Antibody Fv substitutions against a YcgL domain protein

The target is the YcgL domain-containing protein CGSHiEE_04830 from Haemophilus influenzae.

Target sequence: MLCAIYKSKKKLGSYLYVANREDFSLVPSVLLEHFGKPELVMMFNLLGRKALYNVDCNEVLETIKRQGFYLQIAKQDDGLFNSLSEIK

Starting Fv, numbered sequentially along each chain: VH: EVQLVESGAEVKKPGSSVKVSCKASGDTFSNYAISWVRQAPGQGLEWMGGIIHSLGLINYAQKFQGRVTITADESTSTAYMELSSLRSEDTAVYYCARGQYDRSSRGIKYYGMDVWGQGTTVTVSS VL: QSALTQPASVSGSLGQSVTISCTGSSSDILFIGLVSWYQQHPGKAPNLMIYDTNRASGVSNRFSGSKSGNTASLTISGLQAEDEADYYCSSFLGSQIDVFGGGTKLTVL

Co-folded model of the target and the binder:
Amino acid sequence: MLCAIYKSKKKLGSYLYVANREDFSLVPSVLLEHFGKPELVMMFNLLGRKALYNVDCNEVLETIKRQGFYLQIAKQDDGLFNSLSEIK
Amino acid sequence: EVQLVESGAEVKKPGSSVKVSCKASGDTFSNYAISWVRQAPGQGLEWMGGIIHSLGLINYAQKFQGRVTITADESTSTAYMELSSLRSEDTAVYYCARGQYDRSSRGIKYYGMDVWGQGTTVTVSS
Amino acid sequence: QSALTQPASVSGSLGQSVTISCTGSSSDILFIGLVSWYQQHPGKAPNLMIYDTNRASGVSNRFSGSKSGNTASLTISGLQAEDEADYYCSSFLGSQIDVFGGGTKLTVL
């Protein structure tokens, strides 16, 4: 399964993963507002042999299937993205 | 106008399972977010999980992961919540609730749970 | 328990105003979605009053919602006896992260 990985200029170190390139329609709109304009980093195969730094590919795949996106947050975030990730 | 009608009260033994139904009338049910929220006696509201059938999205609160299963039957406009391995602390009123959402290129926006079922009392007797 | 903190109880006299607060549980957490407010009378299902800062359909203009920083507030003006109920805030994202506050019991004196 391919996903599209985007970075945030507003929230440095945060990454947004979606199932289809340029399709943010399942991402909460307030998250997008705080994330800023998503900038594509890469297309990535979650079922491939390559690993992502500090991210469990199986967790990403299951999360995208369940809620339509995956958010990787920076450690020193202002708390916004933590509430989306930690309750999970 | 949309109404949600839940199945009747249940008395269960510890270790068993319960399956509560939530039948929607009115508009197409599969285009709404259907949540399950429970409330133990004298306690607050607790979100258990939800489904948006038309989007294929199913989410569970971490506390209930592994014990709760949420499904929907579009042909009967009915959502279901099944809770397994029941314990006395699962004694509560179980609500289903509907929320509207807007999906666009700017993301998805949720408008709160504007229609609630009447609640289903589940009593787990030890 | 809850990431959203509400006072356990508030009270006000008939005709006065009361404000119920809903605050994120840590300084690193900001409200990330629409904060909704629900009213619940004993033995009844909750009823949506406010979504973000908008009143739900059919809700009296005596009810208003506001947000500043990580605190949302529900204000009820012209208190009436029927306003006596439990009130819950919720950070509403429609995903696995729906969170309710602990609830506030409003007593009308």

All structures and binding effects described here are computed, and none has been measured.

The first design is heavy p.Arg103Gln + p.Arg106Ser + p.Gly107Leu, all in CDR-H3. Heavy Arg103 hydrogen-bonds to target Ser25 and lies against Leu26, while heavy Arg106 and Gly107 skim the target around Ser29 and Leu32. The combination is predicted to bind far more weakly, so the starting Fv remains the parent, the best design so far. No reliable complex emerges. Lost arginine contacts or crowding at the glycine site could be responsible.

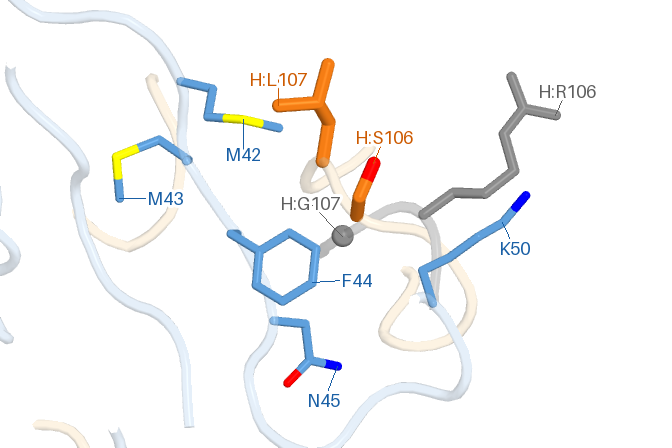
Heavy p.Arg106Ser + p.Gly107Leu near target Met42 to Asn45, with the parent overlaid on the new pose, old side chains gray, new ones orange and target residues blue. Only one of the repeated predictions is pictured each time, with dashes for its possible hydrogen bonds; some don't hold up in repeat predictions, and the text doesn't count them.

The second design is heavy p.Ile58Glu + light p.Gly94Tyr + light p.Asp98Trp. Heavy Ile58 grazes target Arg66, and neither light residue has a steady contact. The modelled interaction gets stronger, and this becomes the parent. In a shifted pose, light Tyr94 rests on target Leu31 and Leu71, heavy Glu58 forms a backbone hydrogen bond with target Arg66, and light Ile32 reaches target His34. Light Trp98 makes no lasting contact. An aromatic ring covering leucines is a plausible source of the gain, though its share is not isolated.

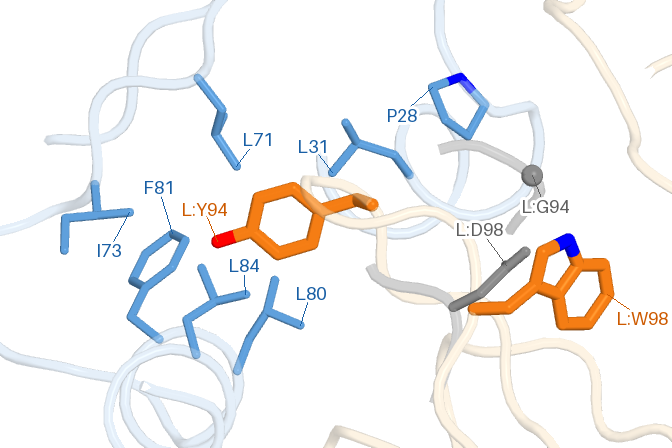
Light p.Gly94Tyr + p.Asp98Trp near target Leu31, Leu71 and Ile73, with the parent overlaid on the new pose.

Next comes heavy p.Ile108Ala + light p.Tyr94Phe + light p.Gln96Pro. Heavy Ile108 lies along target Leu26 to Pro28 and pairs its backbone with target Val27 and Ser29. Light Tyr94 covers the target leucines, and light Gln96 has no steady partner. The calculation strongly disfavors this design and cannot place it reliably. Lost isoleucine packing, the missing hydroxyl and a proline constraint on CDR-L3 are all possible causes.

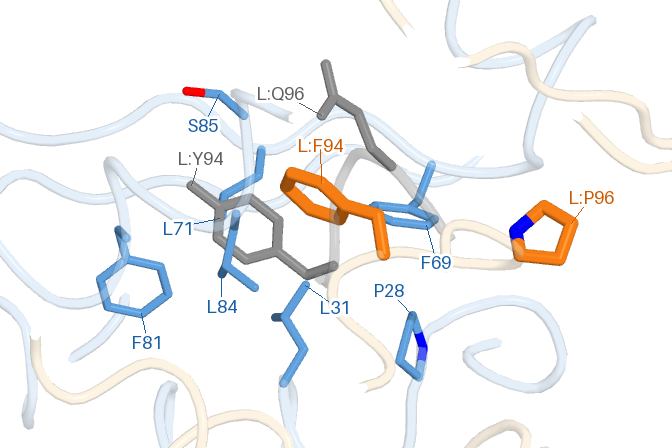
Light p.Tyr94Phe + p.Gln96Pro with target Leu31, Phe69 and Leu71.

The fourth design is heavy p.Gly107Thr + light p.Asp28Met + light p.Ile32Thr. Heavy Gly107 sits lightly beside the target loop around Phe24, light Asp28 brushes target His34, and light Ile32 contacts target Val30 and His34. These substitutions are expected to hurt badly. Heavy Thr107 gains hydrogen bonds to the target backbone at Phe24, Val27 and Ser29, and light Met28 reaches target Ile87. However, light Thr32 only grazes the target, heavy Ile108 loses target Pro28, and light Tyr94 loses target Leu71. The added hydrogen bonds apparently cannot repay the lost packing.

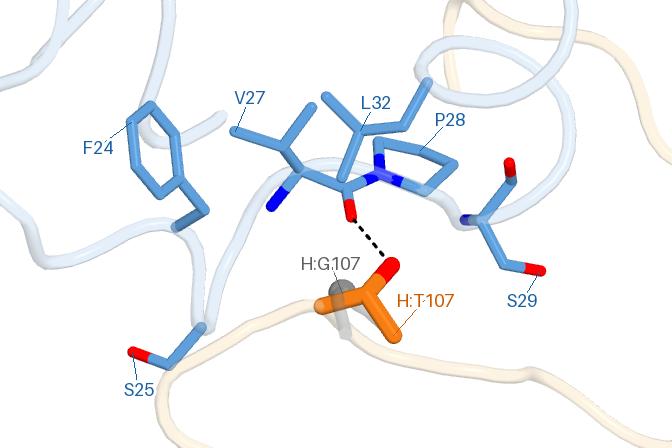
Heavy p.Gly107Thr beside target Phe24, Val27 and Ser29.

In heavy p.Ala33Val + light p.Ile29Pro + light p.Gly33Leu, none of the replaced residues touches the target steadily. This design is predicted to bind more tightly and takes over as the parent. The pose shifts, light Leu33 settles against target Val30 and His34, and light Leu30 replaces light Ile32 on that histidine. Light Pro29 makes only a glancing contact, and heavy Val33 no steady one. Better nonpolar coverage of this target helix by CDR-L1 probably contributes, perhaps with the proline shaping the loop.

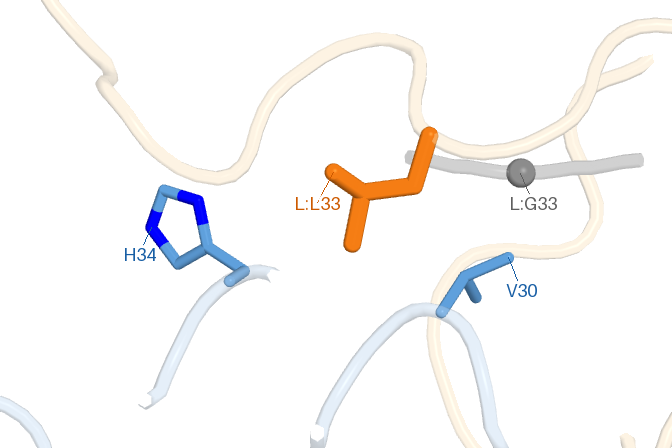
Light p.Gly33Leu beside target Val30 and His34.

The sixth design is heavy p.Asn59Val + heavy p.Gly107Ile + light p.Leu30Phe. In the parent, heavy Asn59 hydrogen-bonds to target Arg66, heavy Gly107 skims the target loop, and light Leu30 contacts target His34 and Ile73. The modelled interaction gets much weaker, with no dependable pose. The recurring replacement of heavy Gly107 is a suspect, since glycine fits spaces and backbone angles that other residues cannot.

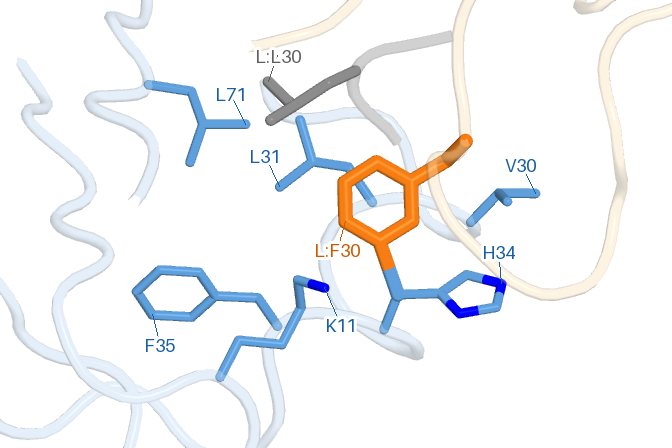
Light p.Leu30Phe near target Val30, His34 and Phe35, with the parent overlaid on the new pose.

The seventh design combines heavy p.Arg103His + heavy p.Arg106Tyr + light p.Leu33Asp. Heavy Arg103 engages target Ser25 and Leu26, heavy Arg106 brushes target Ser29 and Leu32, and light Leu33 covers target Val30 and His34. The set is disfavored by the calculation. Heavy Tyr106 gains contact with target Ser29 and Glu33, but heavy His103 keeps only target Ser25, and heavy Ile108 loses packing as the pose moves. Light Asp33 gives up target His34 and sits near target Glu33, where the negative charges probably repel.

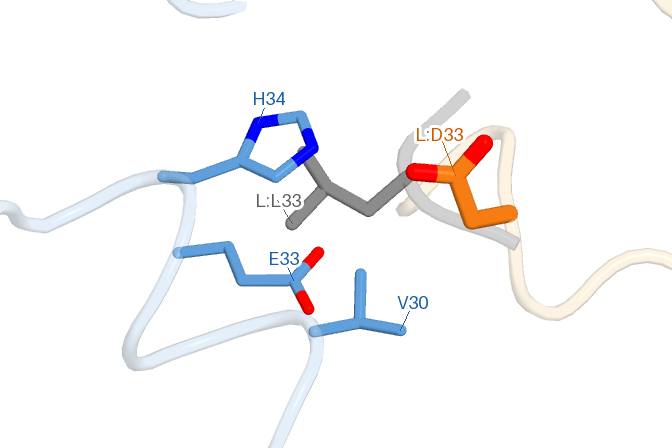
Light p.Leu33Asp with target Val30, Glu33 and His34.

The eighth design is heavy p.Glu58Thr + heavy p.Ile108Ala + light p.Leu30Ile. Heavy Glu58 bonds through its backbone to target Arg66, heavy Ile108 covers target Leu26 to Pro28, and light Leu30 meets target His34 and Ile73. Weaker binding is predicted. The backbone bonds at both heavy positions survive, and light Ile30 still contacts target His34, but heavy Ala108 lacks the isoleucine's packing. This suggests that backbone pairing supplies only part of that position's value.

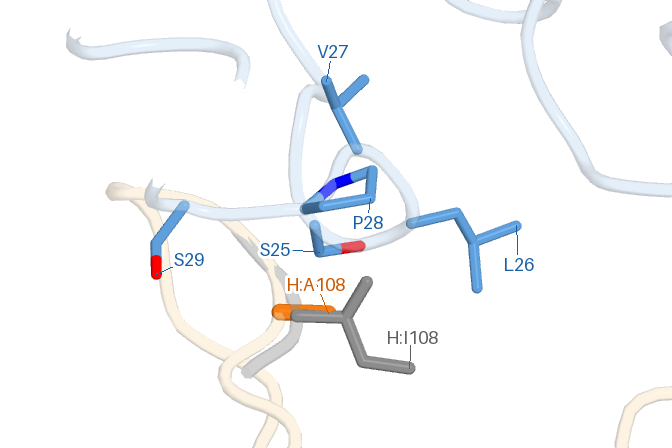
Heavy p.Ile108Ala along target Ser25 to Ser29.

Heavy p.Leu57Trp + light p.Asp28Leu + light p.Tyr94Ser follows. Heavy Leu57 touches target Leu26 and Gln67, light Asp28 has no steady contact, and light Tyr94 lies on target Leu31 and Leu71. Together the substitutions are expected to hurt greatly. Heavy Trp57 extends to target Gly68 and Phe69, while light Ser94 trades target Leu71 for Pro28 and Leu84. In the shifted pose, light Leu30 and Leu33 lose their hold on the target helix carrying His34, which may outweigh the new contacts.

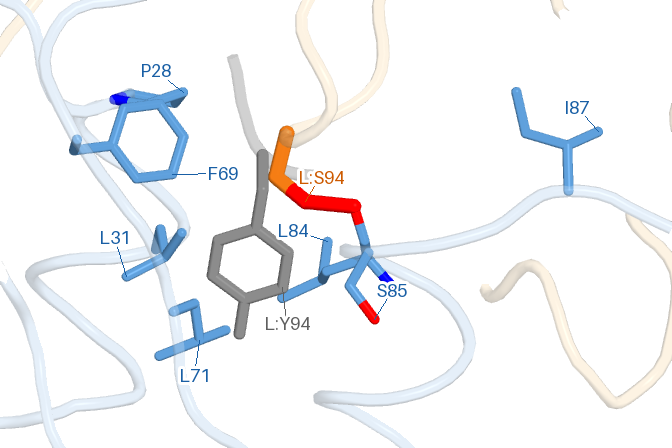
Light p.Tyr94Ser among target Pro28, Leu31, Leu71 and Leu84.

The tenth design is heavy p.Phe29Leu + light p.Phe92Tyr + light p.Ser95Pro. Neither phenylalanine contacts the target steadily, and light Ser95 just reaches target Gln67. The calculation slightly favors this design, making it the parent. Light Tyr92 now lies against target Pro28 and Leu31, and light Tyr94 adds contact with target Phe69 and a hydrogen bond to the backbone of target Leu71. Heavy Leu29 has no steady contact. Light Pro95 only grazes the target, but it may stiffen CDR-L3 in a shape that presents both tyrosines.

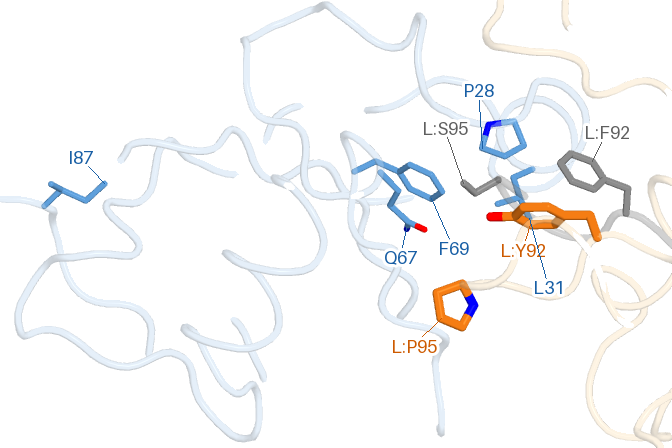
Light p.Phe92Tyr + p.Ser95Pro with target Pro28, Leu31, Gln67 and Phe69.

The next design is heavy p.Leu57Trp + heavy p.Arg103Thr + light p.Pro95Glu. Heavy Leu57 and Arg103 both contact target Leu26, along with target Gln67 and Ser25 respectively, and light Pro95 brushes target Gln67. Here the modelled interaction gets weaker. Neither new heavy residue covers target Leu26, although heavy Leu55 moves onto it. Light Tyr94 loses its recently gained contacts, which fits a supporting role for the proline without proving one.

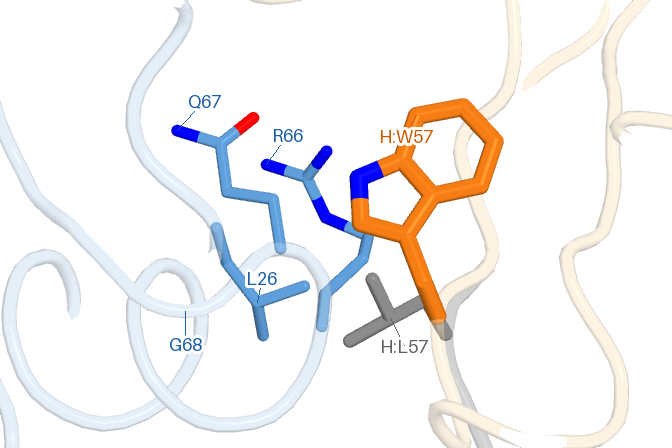
Heavy p.Leu57Trp near target Leu26, Arg66 and Gln67.

The twelfth design is heavy p.Glu58Ile + light p.Tyr92Phe + light p.Tyr94Gly. Heavy Glu58 pairs with the backbone of target Arg66, light Tyr92 covers target Pro28 and Leu31, and light Tyr94 spans target Phe69, Leu71 and Ile73. It is predicted to bind more weakly. Heavy Ile58 keeps the backbone bond, but the pose shifts, light Phe92 exchanges target Leu31 for Val30, and light Gly94 only skims target Leu80, Phe81 and Leu84. Removing the ring from its hydrophobic patch is the likeliest cost.

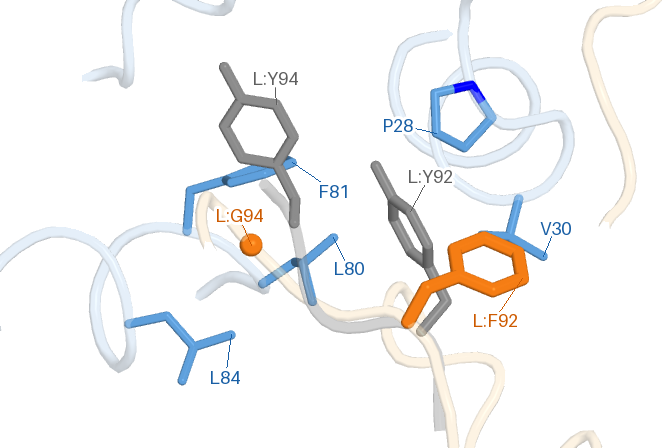
Light p.Tyr92Phe + p.Tyr94Gly near target Pro28, Val30 and Phe81, with the parent overlaid on the new pose.

Heavy p.Gly56Gln + p.Gly107Ile + p.Ile108Asn replaces a glycine that grazes target Lys65 and the glycine and isoleucine running along the target loop around Val27. The calculation strongly disfavors the result and finds no trustworthy arrangement. Added bulk at heavy position 107 and a polar side chain at 108 plausibly spoil the fit, but there are no reliable contacts to confirm this.

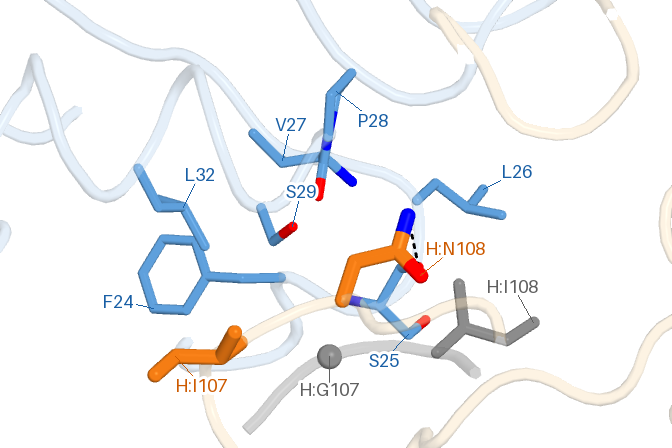
Heavy p.Gly107Ile + p.Ile108Asn with target Phe24 to Ser29 and Leu32.

The fourteenth design is heavy p.Glu58Ile + light p.Tyr92Phe + light p.Tyr94Ser, again changing the backbone partner of target Arg66 and the tyrosines over target Leu31 and Leu71. This is expected to hurt, and the parent stays. Heavy Ile58 retains the backbone bond. As the pose shifts, light Ser94 moves to target Pro28 and Leu31, light Phe92 loses steady contact, and heavy Ile108 leaves target Pro28. Serine seems too small to span the patch that tyrosine covers.

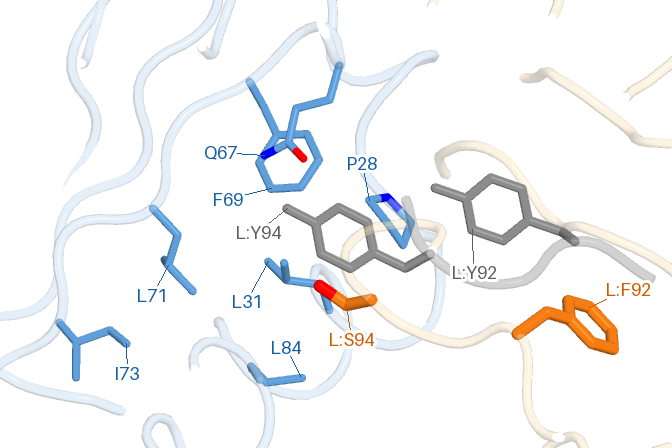
Light p.Tyr92Phe + p.Tyr94Ser with target Pro28, Leu31, Phe69 and Leu71.

The best design overall is the tenth. It carries heavy p.Phe29Leu + p.Ala33Val + p.Ile58Glu and light p.Ile29Pro + p.Gly33Leu + p.Phe92Tyr + p.Gly94Tyr + p.Ser95Pro + p.Asp98Trp. It is predicted to bind far more tightly than the starting Fv, with moderate confidence in the modelled interface.

Its sequence: VH: EVQLVESGAEVKKPGSSVKVSCKASGDTLSNYVISWVRQAPGQGLEWMGGIIHSLGLENYAQKFQGRVTITADESTSTAYMELSSLRSEDTAVYYCARGQYDRSSRGIKYYGMDVWGQGTTVTVSS VL: QSALTQPASVSGSLGQSVTISCTGSSSDPLFILLVSWYQQHPGKAPNLMIYDTNRASGVSNRFSGSKSGNTASLTISGLQAEDEADYYCSSYLYPQIWVFGGGTKLTVL

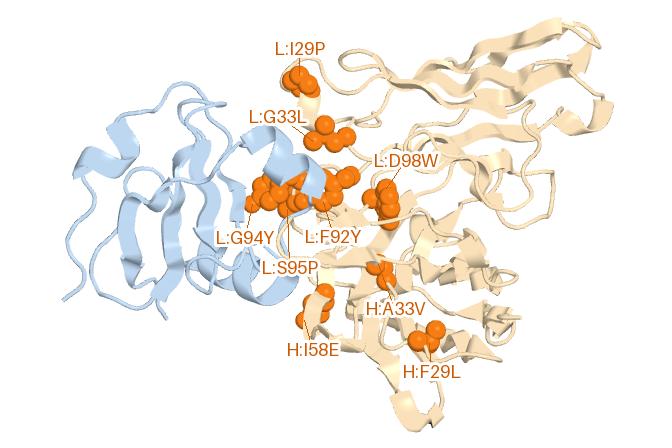
The whole final complex, with the target pale blue, the binder pale orange and side chains that differ from the start as orange spheres.

Because every substitution comes in a group, preferences at single positions are inferences. Against the target loop from Phe24 to Ser29, the predictions favor keeping heavy Arg103 for its reach and hydrogen bond, heavy Gly107 for its lack of a side chain, and heavy Ile108 for nonpolar packing alongside backbone pairing. Nearby, they favor a medium-sized leucine at heavy 57 against target Leu26 and Gln67. Heavy position 58 bonds to target Arg66 through its backbone, whether it holds glutamate, threonine or isoleucine.

On the light chain, the predictions favor leucines at 30 and 33 against target Val30, Leu31 and His34. They also favor tyrosines at light 92 and 94, perhaps steadied by light Pro95, over target Pro28, Leu31, Phe69, Leu71 and Ile73. They argue against larger residues at heavy 107, small or polar ones at heavy 108, glycine or serine at light 94, tryptophan at heavy 57, and a negative charge near target Glu33. Extra hydrogen bonds are not expected to help when they come at the price of this nonpolar packing.